Binder design against a DUF5331 domain-containing protein from Geminocystis

Target sequence: MEEFEEFKAQLKEKWLNYYQVNLSCLEKNKLQILQCEFPVNNVNTGAKEYQIRPIDSIILSIIISFDQKTKDYIQFLSMATNDTYRIVELLGLNFDPKIELEKRKEERAKNQLIEPPSPLDEFRNKNF

Starting minibinder sequence: SLPPEDREFTGEEAMFFVGALRNFPDSFLRHLRKYSPPGQRSMLEAMLRLAEEEGDEEGVELVRRALAEVPPQ

The two are predicted to dock like this:
Amino acid sequence: MEEFEEFKAQLKEKWLNYYQVNLSCLEKNKLQILQCEFPVNNVNTGAKEYQIRPIDSIILSIIISFDQKTKDYIQFLSMATNDTYRIVELLGLNFDPKIELEKRKEERAKNQLIEPPSPLDEFRNKNF
Amino acid sequence: SLPPEDREFTGEEAMFFVGALRNFPDSFLRHLRKYSPPGQRSMLEAMLRLAEEEGDEEGVELVRRALAEVPPQ
Repeated sequence: MEEFEEFKAQLKEKWLNYYQVNLSCLEKNKLQILQCEFPVNNVNTGAKEYQIRPIDSIILSIIISFDQKTKDYIQFLSMATNDTYRIVELLGLNFDPKIELEKRKEERAKNQLIEPPSPLDEFRNKNF
Repeated sequence: SLPPEDREFTGEEAMFFVGALRNFPDSFLRHLRKYSPPGQRSMLEAMLRLAEEEGDEEGVELVRRALAEVPPQ
């Protein structure tokens, strides 16, 4: 249980890094066939909304190349279900990577304004 | 709606499509079949062109096989 949760957390980081470097242009190019919509509940309105992500086969074919452990988990999950949407969901990757990356960018910017580690340290060391 | 037939793909984009078809053919084709048969052909022909440009002979064979499975209109 704890080992799988740690694995999913590490996989999410690898996937987001890969997406940011290699796949963020999908939104700019509007390649609809590479992406699928999935429902989420809007906590503010209570209505179902749709977010987007790469289709299952794109995600899975990319992450199996990350390491042997990921390939092994995918093979194991494939024995339990042939629904690739469910496999992506069980691996913790059924989210919109752009939204997650924007959240992290905003959190990093907020932390930089309130408690910037680098500028604050430089300021204290220089002349103040 | 159909994907633009004249849209040009990069070699990196072609590898995503061909990789998905190679590793998870049923999942990829199930998604592709949500589009009309002309749309399916248009995308697979773009994949074929890109695989040929990259010299991916295995990818070319996989795409040709997928093209043969597209329903007639």

Every structure here is computed, and every effect on binding is a prediction drawn from the modelled interface, not a measurement.

Step 1. Is binding impaired by F24Q in the starting binder, our first incumbent (the best design so far)?

Prediction: Yes, severely. Binder F24 lies in a loop and rests against target S57, L60, S61, I64 and I74, a largely hydrophobic patch. With glutamine there, the binder has no reliable modelled position on the target. A polar amide is probably a poor substitute for a ring that covers so much nonpolar surface.

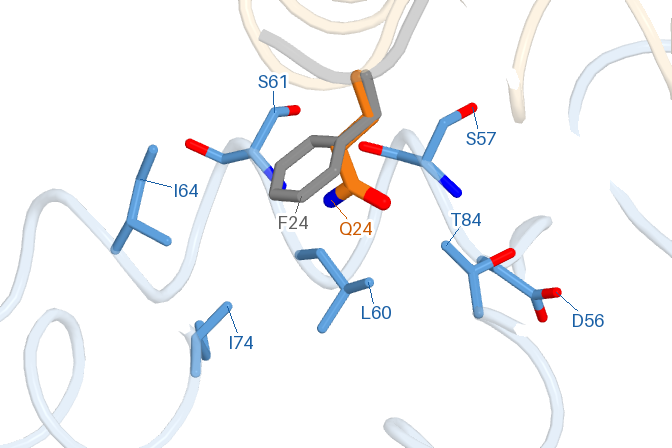
F24Q overlaid on the earlier pose near target S57, L60, S61, I64 and I74, with the old side chain gray, the new one orange and target residues blue. Each close-up shows one of several predicted models, with close polar atoms joined by dashes; the text counts only contacts that most of the models share.

Step 2. Following S27Y, how does the binder compare with the incumbent?

Prediction: It binds far worse. Binder S27, in helix 2, sits against target T84 and hydrogen bonds to it. The tyrosine variant cannot be docked with confidence. Tyrosine also has a hydroxyl, but at the end of a bulky ring, presumably too far out to make the same bond.

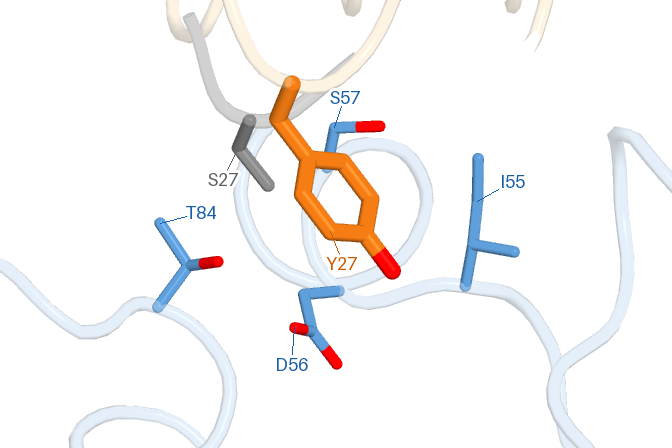
S27Y with target I55, D56, S57 and T84.

Step 3. What is the consequence of A20F for target engagement?

Prediction: Probably much weaker engagement. Binder A20, in helix 1, tucks its methyl group against target S57 and I58. Phenylalanine leaves the arrangement of the complex uncertain, which suggests that the helix lies too close to the target here to admit a ring.

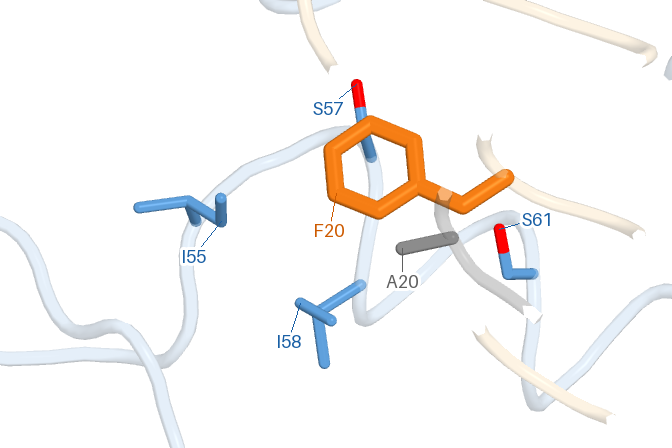
A20F with target I55, S57, I58 and S61.

Step 4. Where does the S27T variant stand relative to the incumbent?

Prediction: Far behind. Threonine keeps a hydroxyl at the same reach as the serine that bonds to target T84, yet no dependable complex emerges. Its extra methyl may crowd the site or turn the hydroxyl away, and its branching is also less suited to a helix.

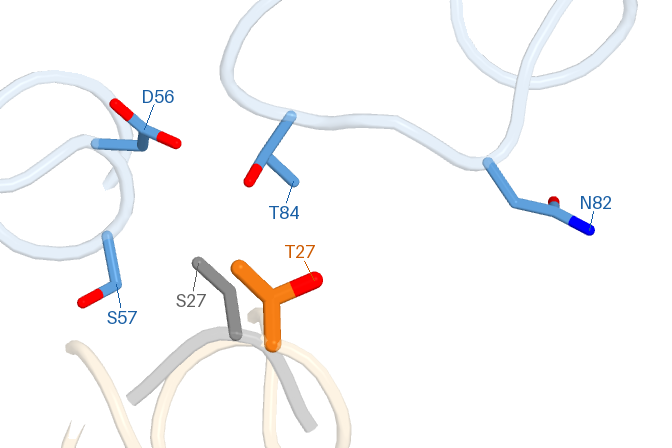
S27T with target D56, S57, N82 and T84.

Step 5. Is binding impaired by H31M?

Prediction: Yes, greatly. Binder H31, in helix 2, lies against target I33 and I55 and hydrogen bonds to the backbone of I33. The methionine variant finds no convincing placement. Methionine could suit the two isoleucines, but it has neither the flat ring nor the nitrogens of histidine, and either loss may matter.

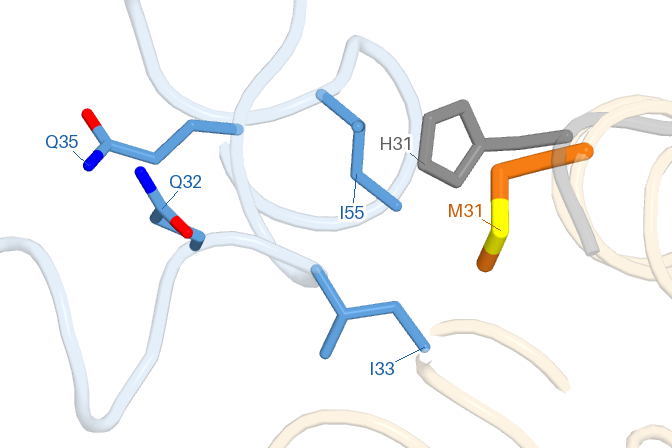
H31M with target Q32, I33, Q35 and I55.

Step 6. Following A20G, how does the binder compare with the incumbent?

Prediction: It binds much worse, and its position on the target becomes unclear. Glycine removes the methyl that meets target S57 and I58 and tends to loosen a helix. Taken with A20F, this suggests a snug space that needs filling, but only by something small.

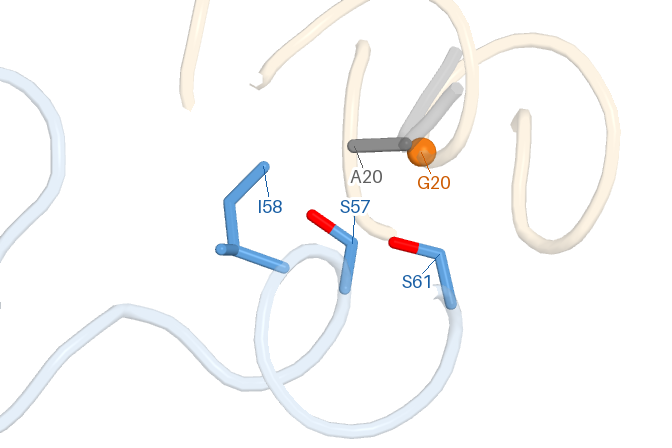
A20G with target S57, I58 and S61.

Step 7. What does F24N do to target engagement?

Prediction: It probably weakens it sharply. As with glutamine, the modelling gives no trustworthy complex. Asparagine is shorter still and also polar, so it seems ill equipped to cover target L60, I64 and I74 as the ring does.

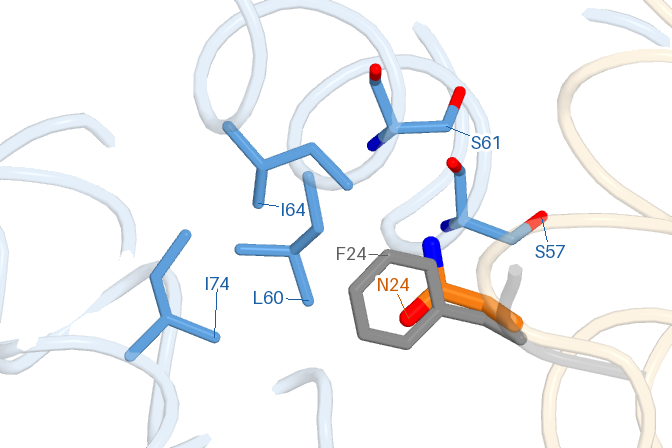
F24N overlaid on the earlier pose near target S57, L60, S61, I64 and I74.

Step 8. Where does the F24L variant stand relative to the incumbent?

Prediction: Far behind, again without a settled binding mode. Leucine is hydrophobic, so the polarity of the two amides cannot be the whole explanation. The patch running from target S57 to I74 appears to need the size or flat face of phenylalanine as well.

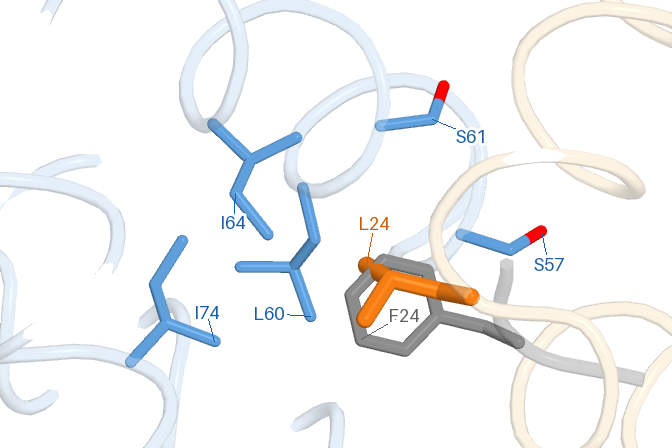
F24L with target S57, L60, S61, I64 and I74.

Step 9. Is binding impaired by F16E?

Prediction: Yes, plainly, though the binder still docks. Binder F16, in helix 1, nestles against target Y18, L23 and I62. Glutamate still meets Y18 and I62 and adds a hydrogen bond to Y18, but loses L23. Elsewhere, binder F9 reaches target L31, and the backbones of binder G19 and A20 bond to target S61. These gains apparently do not repay the cost of putting a charge in place of a ring among hydrophobic neighbours.

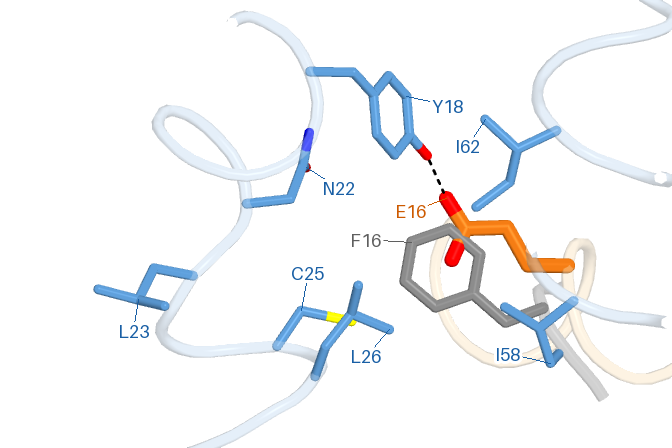
F16E with target Y18, L23, I62 and nearby residues.

Step 10. Following F24I, how does the binder compare with the incumbent?

Prediction: It binds far worse. The contacts that binder F24 makes around target L60, I64 and I74 give way to an ill-defined complex. Isoleucine is nonpolar but compact and branched, and its result strengthens the inference that this loop position needs a broad aromatic surface.

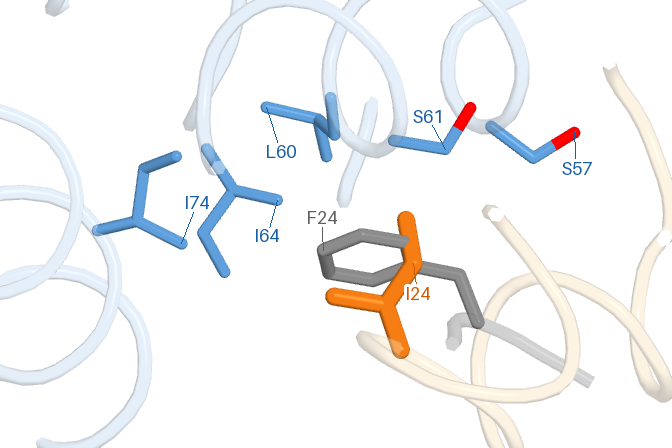
F24I with target S57, L60, S61, I64 and I74.

Step 11. What is the consequence of G19L for target engagement?

Prediction: Probably stronger engagement. Binder G19, in helix 1, only grazes target S61. Leucine settles against that serine, and its backbone forms a hydrogen bond to it. The side chain likely fills unused space, and leucine's greater preference for helices may steady the segment that carries binder F16 and A20. The G19L design becomes the incumbent.

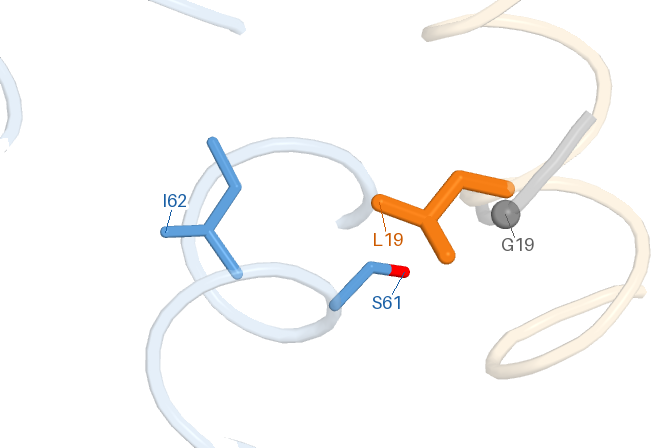
G19L with target S61 and I62.

Step 12. Where does the F17Y variant stand relative to the incumbent?

Prediction: Ahead. In the incumbent, binder F17 in helix 1 leans on target L34. Tyrosine keeps that contact, also meets target I33 and I58, and hydrogen bonds to the backbone of L34. Binder F16 gains contact with target Y18, and binder F28 with target I55. The added hydroxyl plausibly ties the ring to an available backbone group in the target loop without giving up hydrophobic contact. F17Y is carried forward with G19L.

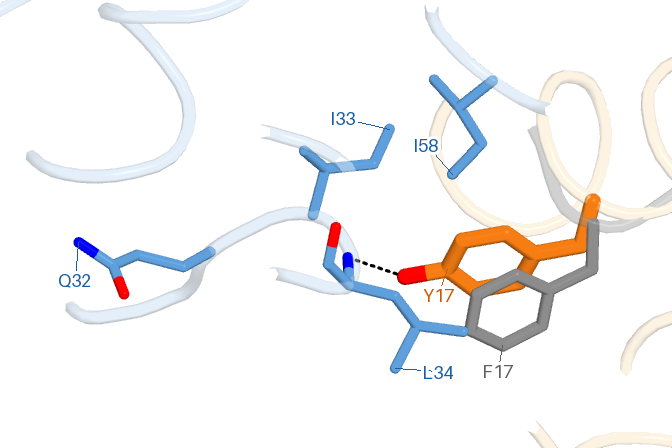
F17Y with target Q32, I33, L34 and I58.

Step 13. Is binding impaired by E13Q?

Prediction: Yes, heavily. Binder E13, in helix 1, only brushes target L26, L31, Q32 and I33, and glutamine is just as lightly engaged, near target C25 and Q32. Binder L19 loses its packing against target S61, and binder F28 its contact with target I55. The faint contacts at position 13 do not explain so large a drop, although the negative charge may help position the helix.

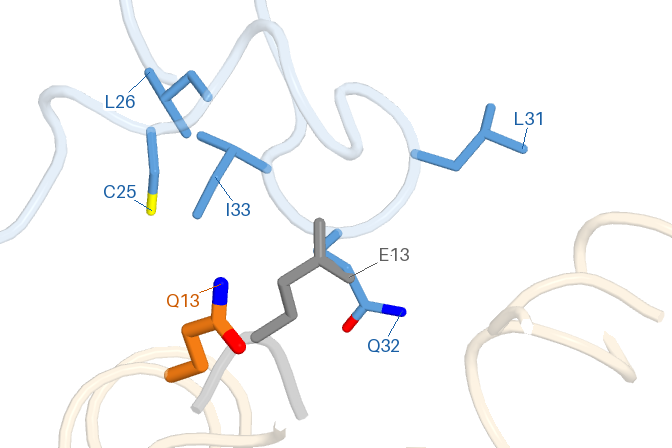
E13Q with target C25, L26, L31, Q32 and I33.

Step 14. Following E13K, how does the binder compare with the incumbent?

Prediction: It binds much worse. The binder shifts on the target, leaving lysine with only a glancing contact to target C25. Binder F16 parts from target I33, binder Y17 loses its bond to the target L34 backbone, and binder L19 no longer rests on target S61. Both replacements of E13 remove a negative charge, which may be the common cause, though no charged partner is evident.

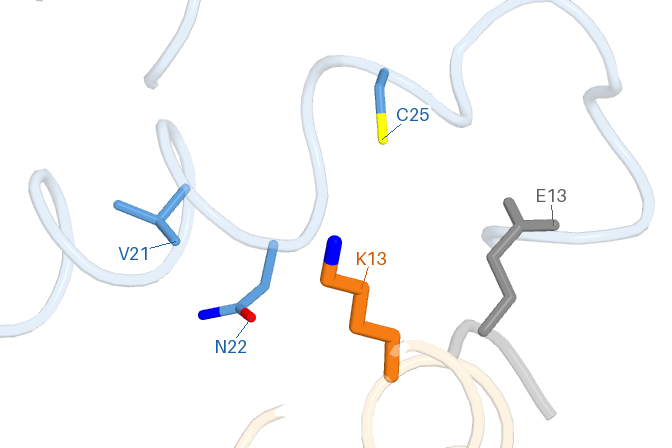
E13K near target V21, N22 and C25, with the old binder overlaid on the new pose.

Step 15. What does S27G do to target engagement?

Prediction: It probably weakens it drastically, with no credible docking left. Glycine lacks the hydroxyl that bonds to target T84 and makes helix 2 more flexible. Since tyrosine and threonine also fare badly, the site seems to require both the small size and the hydroxyl of serine.

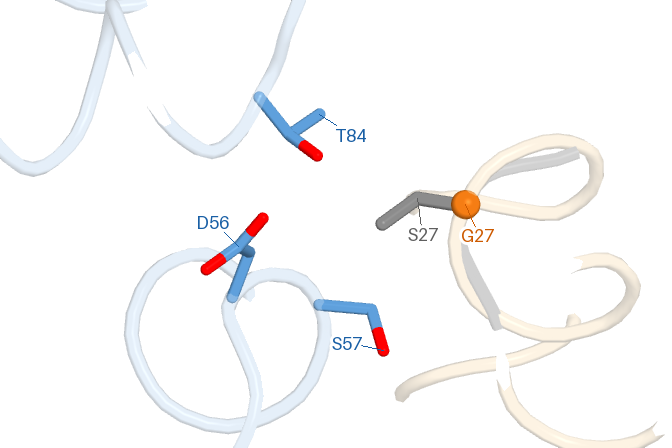
S27G overlaid on the earlier pose near target D56, S57 and T84.

Step 16. Where does the Y17L variant stand relative to the incumbent?

Prediction: Far behind, with its placement in doubt. Leucine cannot make the side-chain hydrogen bond to the target L34 backbone, and offers less surface to target I33, L34 and I58. Phenylalanine docks without that bond, so the ring itself probably matters too.

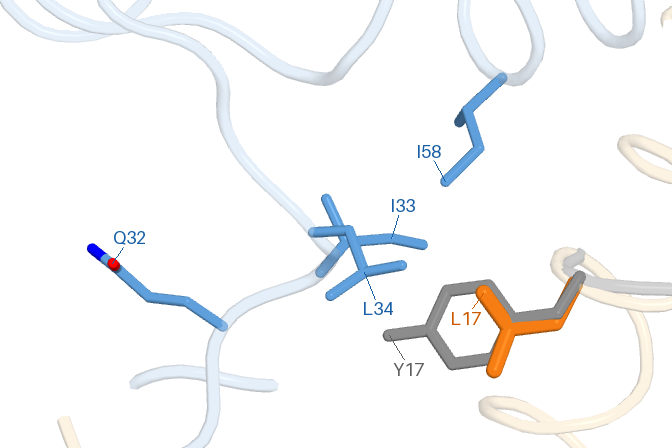
Y17L overlaid on the earlier pose near target Q32, I33, L34 and I58.

Step 17. Is binding impaired by Y17R?

Prediction: Yes, severely. Arginine keeps contact with target L34 but loses the backbone bond and the contacts with target I33 and I58. Binder F16 also lets go of target I33, and binder F28 of target I55. Although arginine can donate hydrogen bonds, a flexible charged chain seems a poor match for this hydrophobic site.

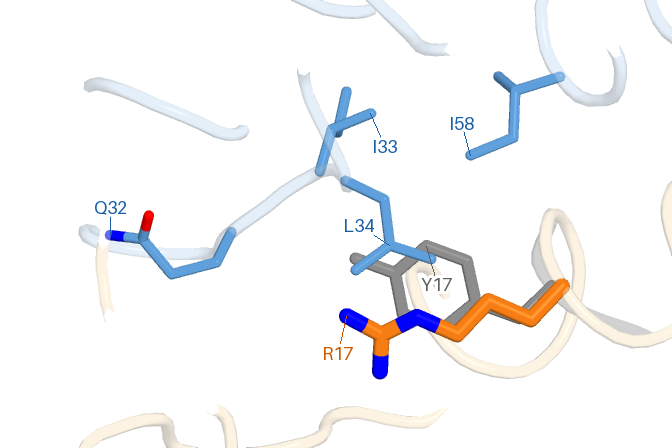
Y17R with target Q32, I33, L34 and I58.

Step 18. Following M43I, how does the binder compare with the incumbent?

Prediction: It binds better. Binder M43, in helix 3, touches target L34, and isoleucine does the same, while binder H31 loses its contact with L34. The contacts do not account for the gain; a stiffer hydrophobic side chain may simply fit more steadily. M43I joins G19L and F17Y in the incumbent.

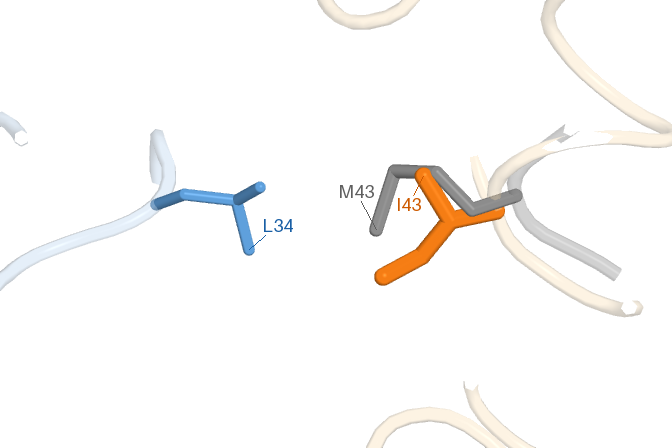
M43I with target L34.

Step 19. What is the consequence of T10Y for target engagement?

Prediction: Probably little change. Binder T10, in a loop, makes only slight contact with target L31, and tyrosine makes no lasting contact with the target, although binder H31 regains target L34. The position seems too peripheral for a larger side chain to help. The incumbent keeps T10.

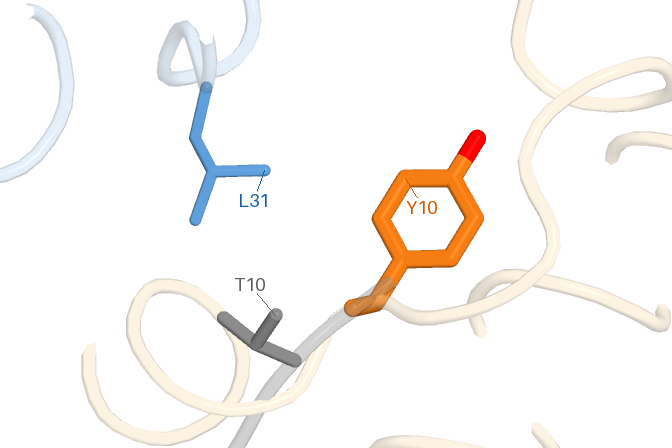
T10Y with target L31.

The best design overall carries F17Y, G19L and M43I. It has a confidently modelled interface and is predicted to bind far better than the starting binder.

Final sequence: SLPPEDREFTGEEAMFYVLALRNFPDSFLRHLRKYSPPGQRSILEAMLRLAEEEGDEEGVELVRRALAEVPPQ

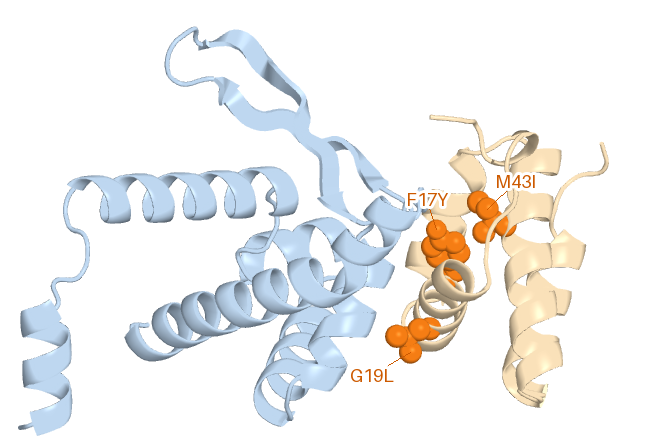
The whole final complex, with the target pale blue, the binder pale orange and the side chains that differ from the start as orange spheres.

What does this target want from a binder? The predictions favor aromatic rings on its hydrophobic patches: binder F24 against target S57, L60, S61 and I74, binder F16 against target Y18, L23, I33 and I62, and binder Y17 against target I33, L34 and I58, with a hydrogen bond to the L34 backbone. They favor small residues at close approaches, namely binder A20 beside target S57 and I58, and binder S27 bonded to target T84. They also favor leucine at binder position 19 against target S61, isoleucine at 43 against target L34, and keeping binder H31 and E13, the latter for reasons that remain unclear.

The predictions argue against trading those rings for aliphatic, polar or charged side chains, enlarging or shrinking binder positions 20 and 27, and removing the negative charge at 13. Even conservative replacements such as S27T and E13Q are expected to cost a great deal of binding.